# Fitting a nanobody to an Hpt domain

The target is an Hpt domain-containing protein from Cohaesibacter, and the binder is a nanobody. Residues are numbered sequentially along each chain shown, not by an antibody scheme.

Target sequence: MARLDLEHLARQTMNDANLQREVLRIFEQQMNDKMADLACAQGSVKELAHSIKGSARGVGAVDVAAVAEKLEQADCPDPTLIAQLGNAVEEAMEDIRAILNL

Starting nanobody: EVQLQASGGGLVQAGGSLRLSCAASGSSAIIYIMAWYRQSPGKERELVAKSEGGSTDYADSVKGRFTISNDAAKNTVDLQMNSLKPEDTAVYYCNAGYVAYRGGRLRPEEVWGQGTQVTVSS

In silico complex, binder last:
Amino acid sequence: MARLDLEHLARQTMNDANLQREVLRIFEQQMNDKMADLACAQGSVKELAHSIKGSARGVGAVDVAAVAEKLEQADCPDPTLIAQLGNAVEEAMEDIRAILNL
Amino acid sequence: EVQLQASGGGLVQAGGSLRLSCAASGSSAIIYIMAWYRQSPGKERELVAKSEGGSTDYADSVKGRFTISNDAAKNTVDLQMNSLKPEDTAVYYCNAGYVAYRGGRLRPEEVWGQGTQVTVSS
Repeated sequence: MARLDLEHLARQTMNDANLQREVLRIFEQQMNDKMADLACAQGSVKELAHSIKGSARGVGAVDVAAVAEKLEQADCPDPTLIAQLGNAVEEAMEDIRAILNL
Repeated sequence: EVQLQASGGGLVQAGGSLRLSCAASGSSAIIYIMAWYRQSPGKERELVAKSEGGSTDYADSVKGRFTISNDAAKNTVDLQMNSLKPEDTAVYYCNAGYVAYRGGRLRPEEVWGQGTQVTVSS
């Protein structure tokens, strides 16, 4: 189970370790902010899901992007999908922190 | 799996220069450290230069003469060797630390390239 598409991440950052860390730290901050907004019902769920999907695709967080897409397409806010998104983000963050601590 | 190919060795006179190149290829990995080692006949393999996250580290015997650098466009780590001495004669090996998924978990791995001979004549 590859939570991150490592080939995509390496290619997008041209194997530059400093760029990789910067991109991943920005993604981490974005997820913290947007997941907090989802938890507090701040703003449009569709817009938050769309933004999370875009950020996740950019860094190769494939599971996050997949759940975010389902949430974006849902007719109304779905608490089950929001929980699944939170779980996917937590799992991706575990791997991201492992990379950042190298 | 990551594979490394070292090149650029050869014969050079003392005081001369050579540039070694280590090309990384392979799939589905993040490389976080690249290094050059060398081994002279009858001696143990020793670290020459290391690049990790923009930080560089050098063996005392090569400081000021050798420079490690990354070329992101070519996906290589180069070793510029100036003011070469006969004592620098060795087989030079590149080495990488990377992470990849193994059994569904992100795991650190290590790989060595084939050596390239550097011979410095008097």

Everything below is computed rather than measured: the structures are models, and each effect comes from comparing how a structure prediction model rates the interfaces.

## The end of CDR3 and the edge of CDR2

The first mutant changes proline 108 to glutamate, near the end of the binder's third loop, CDR3. If the binder is edited this way, it is predicted to bind the target more strongly. Pro108 has no steady contact with the target, whereas Glu108 rests against Leu102, the target's last residue. A likely reason is reach: glutamate is longer and more flexible than proline, and the carbon part of its side chain can lie against a leucine even though its tip is charged. Glu108 is carried forward, and this mutant becomes the incumbent.

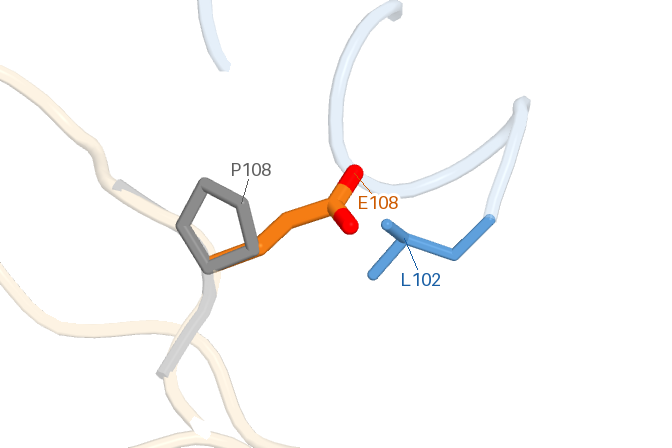
Proline 108 to glutamate in the binder, with the old side chain in gray, the new one in orange and the target's Leu102 in blue. Dashes in these pictures mark polar contacts in a single prediction; the text counts only contacts that most of the models share.

Next comes glycine 54 to leucine, in the second loop, CDR2. Set against the incumbent, this variant is predicted to be an equivalent binder of the target. Gly54 has only a slight contact with the target's Asn18. Leu54 lies against that residue more fully, and its backbone also forms a hydrogen bond to it. The extra contact brings no predicted benefit, perhaps because a greasy side chain gains little from a polar asparagine. The incumbent keeps Gly54.

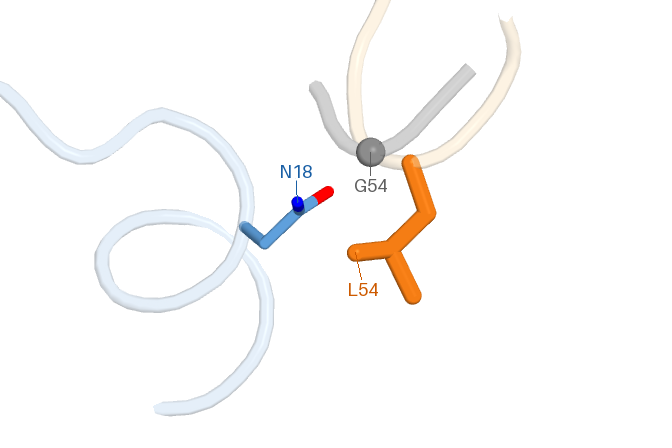
Glycine 54 to leucine in the binder, beside the target's Asn18.

## Tyr101 and the first loop

In the middle of CDR3, tyrosine 101 is changed to phenylalanine. In comparison to the incumbent, this mutant shows a large predicted loss of affinity for the target. Tyr101 nestles against the target's Ala2, Leu4, Leu6 and Asp95, while its side chain hydrogen-bonds to Asp95 and to the backbone of Arg3 and Leu4. Phenylalanine keeps the aromatic ring but has no hydroxyl, so it cannot make those hydrogen bonds. That is probably what costs so much, since the model no longer settles on a trustworthy way for the mutant to bind. Tyr101 stays.

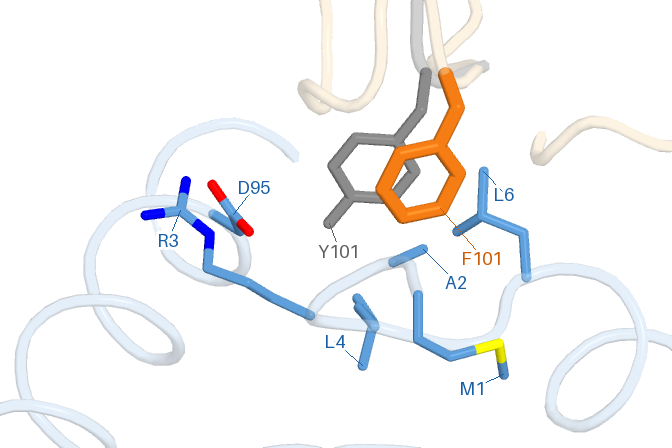
Tyrosine 101 to phenylalanine in the binder, with the target's Met1, Ala2, Arg3, Leu4, Leu6 and Asp95.

Another mutant carries two substitutions in the first loop, CDR1: serine 28 to threonine and tyrosine 32 to aspartate. Together they are predicted to weaken affinity for the target by a wide margin. In the incumbent, Ser28 touches the target's Glu7 and Tyr32 lies against Leu102. With both changed, the model offers no binding pose it can stand behind. A small, charged aspartate is a poor partner for a leucine, which may be part of the trouble, but the pair cannot show how much each substitution contributes. Neither is kept.

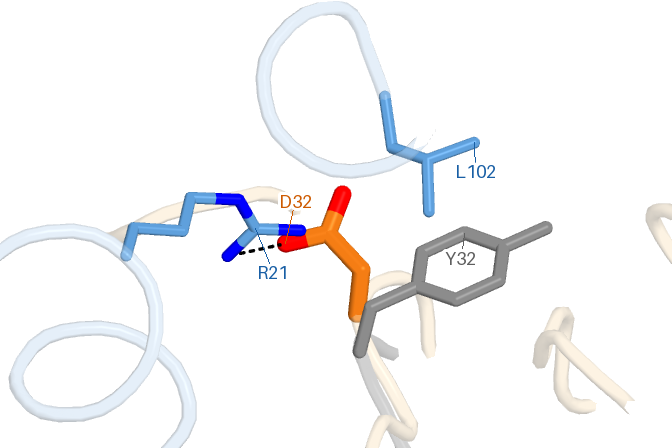
Tyrosine 32 to aspartate in the binder, near the target's Arg21 and Leu102.

The following mutant pairs alanine 29 to leucine, in CDR1, with tyrosine 101 to tryptophan, in CDR3. If the binder is edited by both, it is expected to bind the target far less strongly. Ala29 only grazes the target's Leu6 and Ala10, while Tyr101 holds the hydrogen bonds and packing already described. Tryptophan is aromatic but larger than tyrosine, and it lacks the hydroxyl, so those bonds probably cannot be replaced like for like. Again the predicted pose is unreliable, and the larger residue at position 29 could share the blame. The incumbent is unchanged.

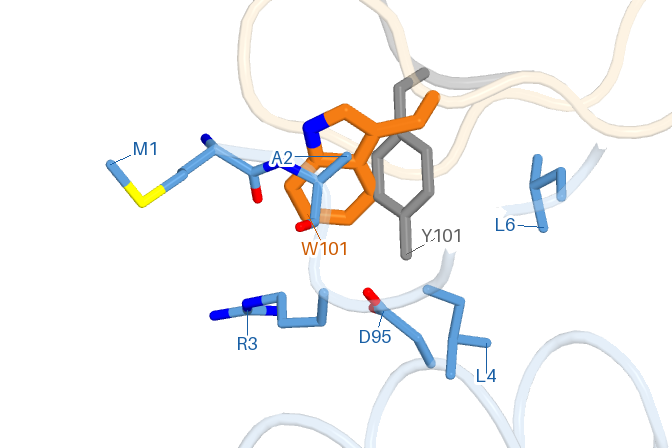
Tyrosine 101 to tryptophan in the binder, laid onto the earlier design's pose, with the target's Met1, Ala2, Arg3, Leu4, Leu6 and Asp95.

Two conservative-looking substitutions come next: isoleucine 30 to leucine in CDR1 and valine 99 to isoleucine in CDR3. The double variant, set against the incumbent, is predicted to be a much weaker binder of the target. Ile30 sits among the target's Leu6, Leu9, Ala10 and Gln20, and Val99 rests against Leu102. Both replacements are still greasy, so loss of hydrophobic character cannot be the reason. Small changes in shape or size may matter here, but the model gives no dependable pose from which to judge, and the two effects are not separated. Ile30 and Val99 remain.

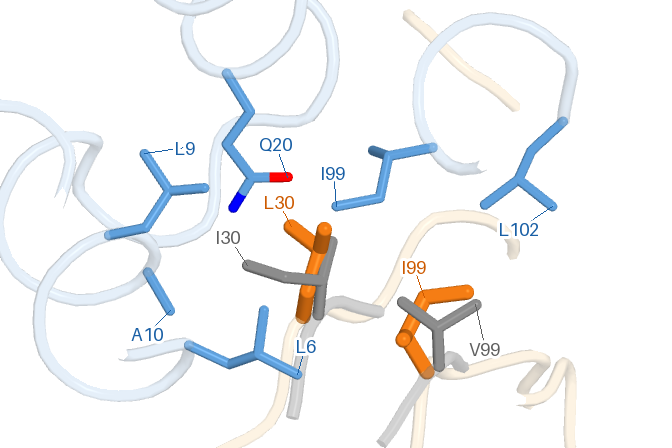
Isoleucine 30 to leucine and valine 99 to isoleucine in the binder, laid onto the earlier design's pose, with the target's Leu6, Leu9, Ala10, Gln20, Ile99 and Leu102.

## The surroundings of Leu102 and Asp95

This mutant returns to the CDR3 position that now holds glutamate, changing glutamate 108 to valine. In comparison to the incumbent, it shows a large predicted loss of affinity for the target. Glu108 lies against the target's Leu102; with valine there, the model loses confidence in the whole binding pose. Valine is greasy, as leucine is, so matching hydrophobic character is evidently not enough. It is also shorter than glutamate and uncharged, and either difference could matter. Glu108 is retained.

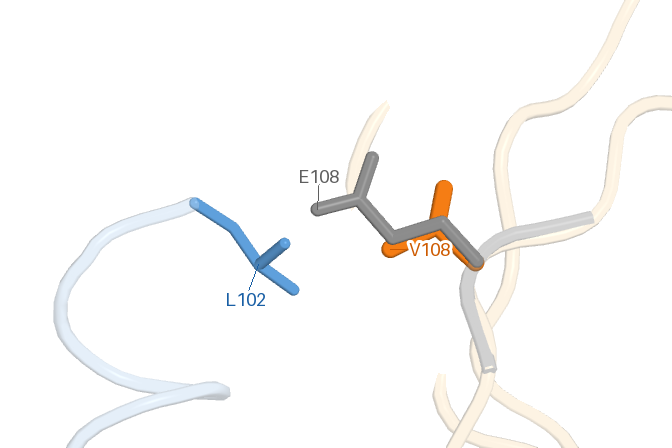
Glutamate 108 to valine in the binder, laid onto the earlier design's pose, with the target's Leu102.

Tyrosine 101 is then changed to valine. The substitution is predicted to weaken affinity for the target severely. Valine has neither the ring that fills the space between Ala2, Leu4, Leu6 and Asp95 on the target nor the hydroxyl that bonds to Asp95 and to the backbone of Arg3 and Leu4. Losing both probably leaves too little to hold this part of CDR3 in place, and no convincing pose emerges. Tyr101 stays in the incumbent.

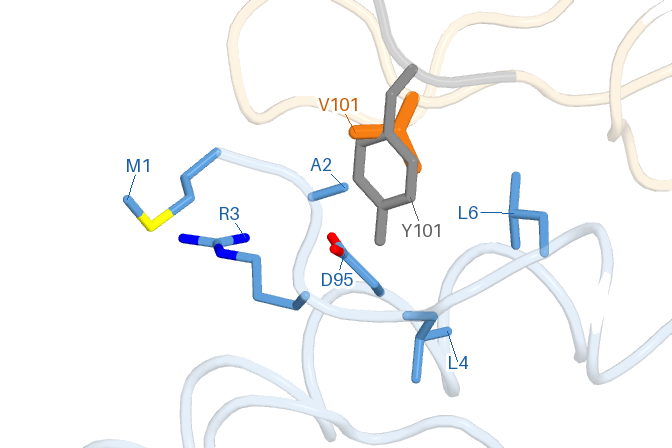
Tyrosine 101 to valine in the binder, laid onto the earlier design's pose, with the target's Met1, Ala2, Arg3, Leu4, Leu6 and Asp95.

In CDR1, tyrosine 32 to proline is tried by itself. If the binder is edited this way, it is predicted to bind the target far less strongly. Tyr32 offers a broad aromatic surface to the target's Leu102. Proline is smaller and has no aromatic ring, and it also makes the backbone more rigid, so either the lost surface or a disturbed loop could explain why the predicted complex is no longer credible. Tyr32 is kept.

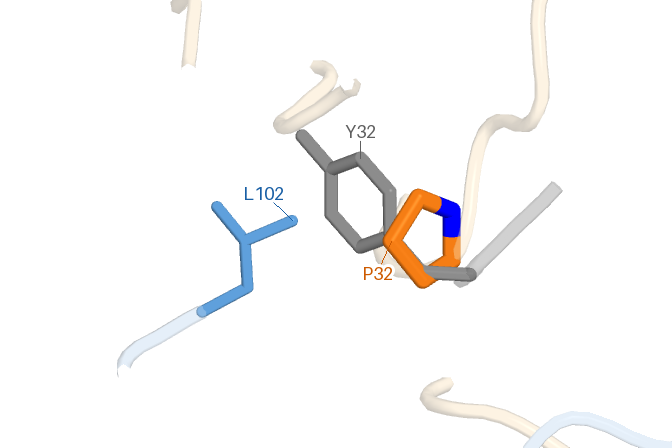
Tyrosine 32 to proline in the binder, beside the target's Leu102.

## CDR2 beside Arg21

One mutant combines glutamate 52 to asparagine, in CDR2, with alanine 100 to serine, in CDR3. Set against the incumbent, this variant is predicted to be a stronger binder of the target. Glu52 has only a marginal contact with the target's Leu102, whereas the backbone of Asn52 forms a hydrogen bond to Arg21. Position 100 hardly changes, with serine brushing Leu6 much as alanine did. Elsewhere, Val99 gives up its contact with Leu102. The new hydrogen bond may outweigh that loss, but the two substitutions are not tested apart, so neither can claim the gain. Both are carried forward in the new incumbent, alongside Glu108.

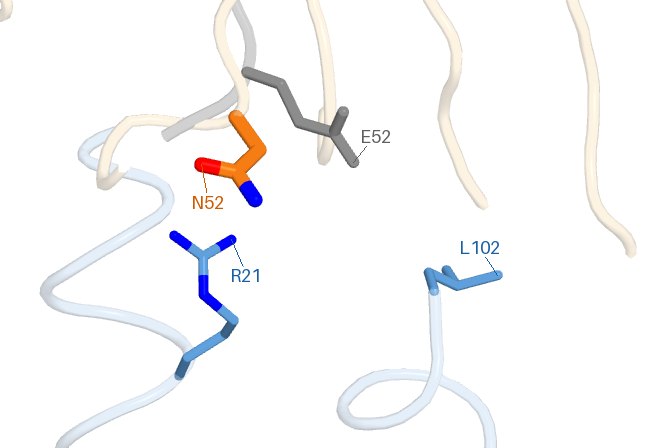
Glutamate 52 to asparagine in the binder, with the target's Arg21 and Leu102.

Against this new incumbent, glycine 54 in CDR2 is changed to tyrosine. In comparison, the mutant shows a large predicted loss of affinity for the target. Gly54 makes light contact with the target's Asn18 and Arg21, and Tyr54 lies more firmly against Arg21. On contacts alone this looks like an improvement, so they do not explain the result. Tyrosine's bulk may disturb the surrounding fit, but that is only a guess. Gly54 stays.

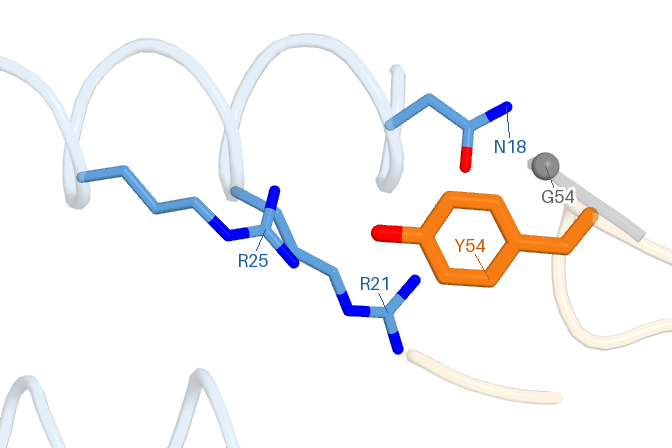
Glycine 54 to tyrosine in the binder, with the target's Asn18, Arg21 and Arg25.

## CDR3 at Met1 and CDR1 at the leucines

Two CDR3 substitutions are made together: serine 100 to proline and glycine 104 to isoleucine. The pair is predicted to weaken affinity for the target greatly. Ser100 has just a slight contact with the target's Leu6, while Gly104 forms a hydrogen bond between its own backbone and that of Met1. Proline stiffens a chain and isoleucine adds bulk where there was no side chain, so either could upset the loop. The model finds no pose worth trusting, and the blame cannot be divided. The incumbent keeps both residues.

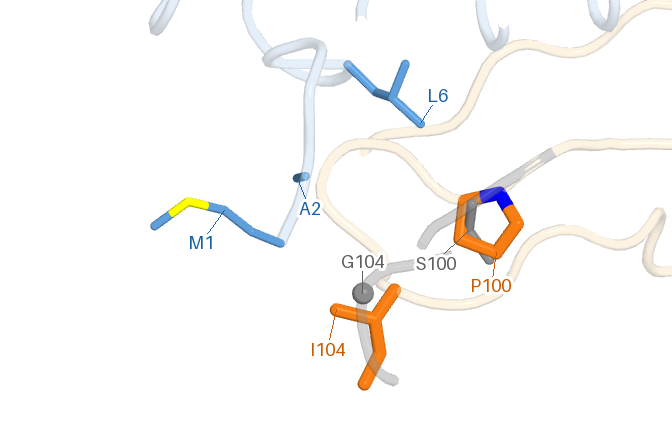
Serine 100 to proline and glycine 104 to isoleucine in the binder, laid onto the earlier design's pose, with the target's Met1, Ala2 and Leu6.

In CDR1, isoleucine 30 is changed to threonine. If the binder is edited this way, it is expected to bind the target much less strongly. Ile30 normally sits against Leu6, Leu9, Ala10 and Gln20. In the mutant the binder shifts to another part of the target, where Thr30 forms hydrogen bonds with the backbone of Ala39 and Cys40 and touches Ala41. Threonine is more polar than isoleucine, which probably makes it a poorer match for the original greasy patch. Ile30 remains.

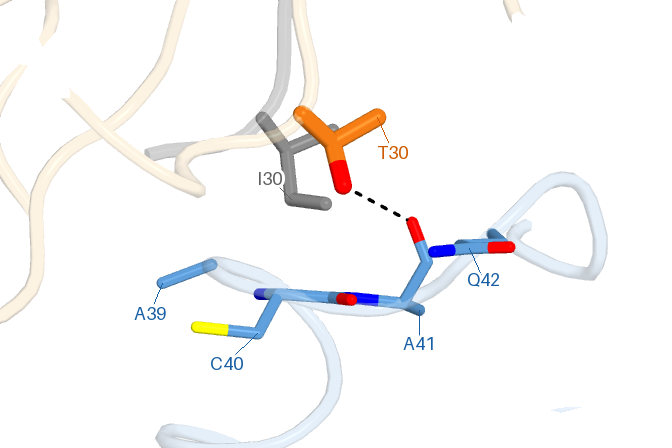
Isoleucine 30 to threonine in the binder, with the old binder laid onto the new pose and the target's Ala39, Cys40, Ala41 and Gln42.

A further double mutant carries tyrosine 32 to asparagine, in CDR1, and glycine 104 to aspartate, in CDR3. Set against the incumbent, it is predicted to be a weaker binder of the target, by a clear but not extreme margin. Asn32 still touches Leu102, as Tyr32 does. Asp104 rests against Met1 in place of Gly104's backbone hydrogen bond to that residue. Asparagine is smaller and more polar than tyrosine, so it probably suits a leucine less well, but the lost hydrogen bond is an equally plausible cause. Neither substitution is adopted.

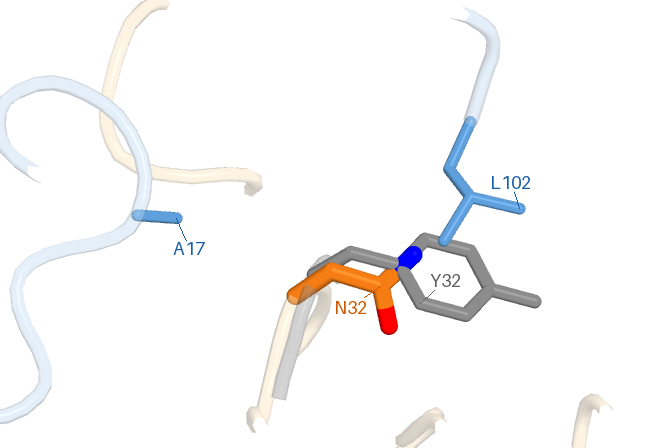
Tyrosine 32 to asparagine in the binder, near the target's Ala17 and Leu102.

Isoleucine 30 to leucine now appears alone. In comparison to the incumbent, this mutant shows a plain predicted loss of affinity for the target. Leu30 keeps every neighbor Ile30 has, namely Leu6, Leu9, Ala10 and Gln20, and adds Ile99. The contacts therefore do not account for the drop. The two side chains are equally greasy and equal in size but branch differently, so shape is a reasonable suspect. Ile30 stays.

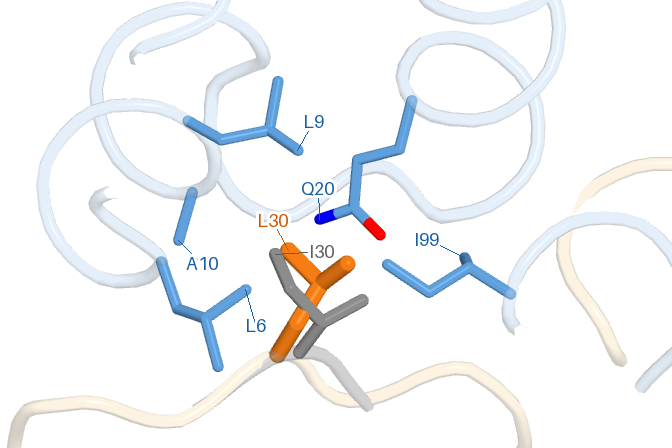
Isoleucine 30 to leucine in the binder, with the target's Leu6, Leu9, Ala10, Gln20 and Ile99.

The same substitution is then joined by its neighbor, giving alanine 29 to leucine with isoleucine 30 to leucine. Together they are predicted to weaken affinity for the target drastically. Leu30 alone keeps a recognizable interface, but with Leu29 added the model has no reliable pose. The comparison points to Leu29 as the source of the additional harm, at least when Leu30 is present. Ala29 only skims Leu6 and Ala10, and there may be little room for a larger side chain. The incumbent keeps Ala29 and Ile30.

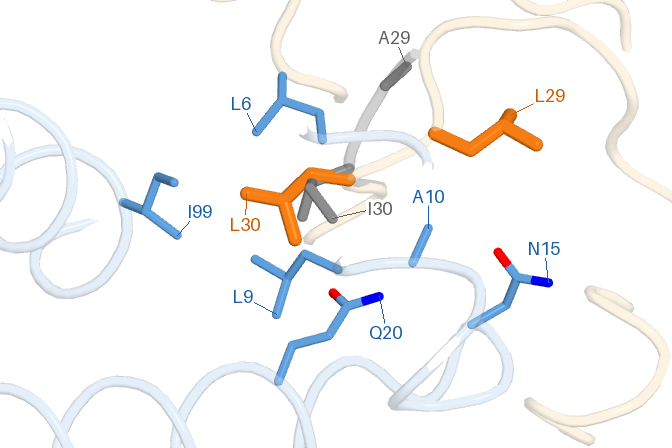
Isoleucine 30 to leucine and alanine 29 to leucine in the binder, laid onto the earlier design's pose, with the target's Leu6, Leu9, Ala10, Asn15, Gln20 and Ile99.

## Tyr101, Asn52 and the neighboring loop residues

Tyrosine 101 to proline is another single substitution in CDR3. If the binder is edited this way, it is predicted to bind the target far less strongly. Proline supplies neither the aromatic ring nor the hydroxyl through which Tyr101 engages Asp95 and the target's first few residues. The absence of both is probably enough to explain why the predicted pose falls apart, though proline's rigidity may add to it. Tyr101 is retained.

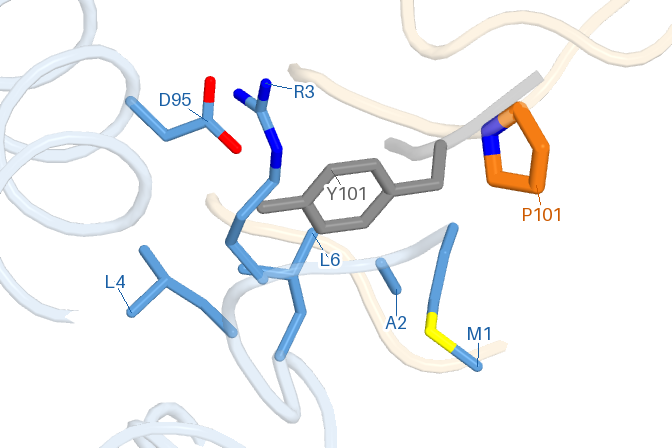
Tyrosine 101 to proline in the binder, laid onto the earlier design's pose, with the target's Met1, Ala2, Arg3, Leu4, Leu6 and Asp95.

In CDR2, asparagine 52 is changed to leucine. Set against the incumbent, this variant is predicted to be a much weaker binder of the target. Asn52 contributes a backbone hydrogen bond to Arg21, and with leucine in its place the model cannot place the binder with any assurance. Leucine's greasy side chain is probably less at home than asparagine beside a charged arginine. Asn52 stays.

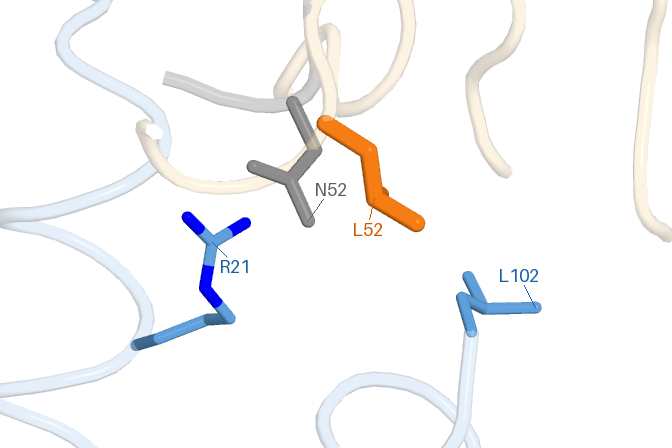
Asparagine 52 to leucine in the binder, laid onto the earlier design's pose, with the target's Arg21 and Leu102.

One more double mutant combines glycine 54 to isoleucine, in CDR2, with valine 99 to methionine, in CDR3. In comparison to the incumbent, it shows a large predicted loss of affinity for the target. Gly54 touches Asn18 and Arg21 lightly, and Val99 now lies against Ile99. Both replacements are larger than the residues they displace, which may strain a close fit, but the model's pose is too uncertain to show where. The incumbent is left as it was.

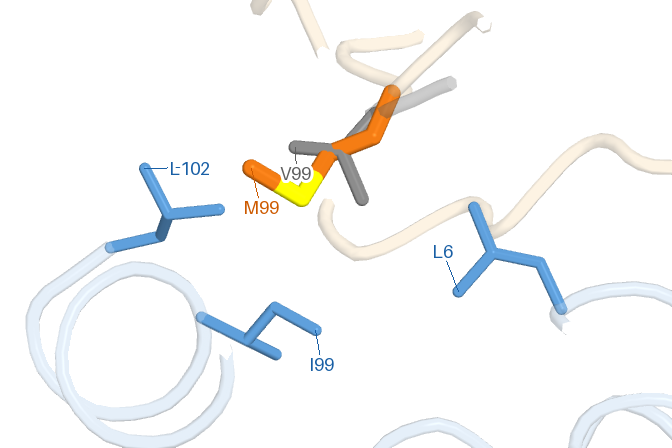
Valine 99 to methionine in the binder, laid onto the earlier design's pose, with the target's Leu6, Ile99 and Leu102.

## The final design

The best design is therefore the mutant that gained Asn52 and Ser100 on top of Glu108. It is predicted to bind far more strongly than the starting nanobody, although the model is only moderately confident in its interface.

Final nanobody: EVQLQASGGGLVQAGGSLRLSCAASGSSAIIYIMAWYRQSPGKERELVAKSNGGSTDYADSVKGRFTISNDAAKNTVDLQMNSLKPEDTAVYYCNAGYVSYRGGRLREEEVWGQGTQVTVSS

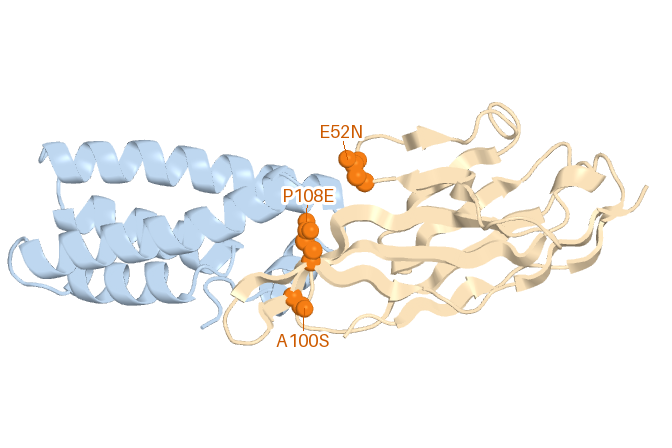
The whole final complex, with the target in pale blue, the binder in pale orange and the side chains that differ from the start as orange spheres.

## What this target wants from a binder

The predictions favor a tyrosine at position 101 above all. It needs its ring to sit against Ala2, Leu4, Leu6 and Asp95, and its hydroxyl to hydrogen-bond with Asp95 and the backbone of Arg3 and Leu4. Phenylalanine, valine and proline each fail badly there alone, and tryptophan fails in a pair.

At position 30 they favor isoleucine, facing Leu6, Leu9, Ala10 and Gln20. Leucine is plainly worse and threonine far worse, so this spot seems to want a greasy side chain of a particular shape. Beside it, Ala29 is best left small: leucine there appears only in losing pairs.

Around the target's Leu102, a tyrosine at 32 and a glutamate at 108 look best. Proline at 32 is costly, while aspartate and asparagine are tested only alongside other changes. At 108, glutamate outdoes both proline and valine, so a long side chain with a charged tip serves better than a short greasy one.

Near Arg21, asparagine at 52 is favored over leucine, and its gain over glutamate arrived together with Ser100. Gly54 tolerates leucine without benefit, in the earlier background, but not tyrosine. Val99 and Gly104 are safest unchanged, though every alternative at either position was tried only in a pair.

The broader lesson is that more contact does not guarantee a better predicted binder. Leucine at 30 and tyrosine at 54 both add contact with the target, yet both are predicted to bind less strongly.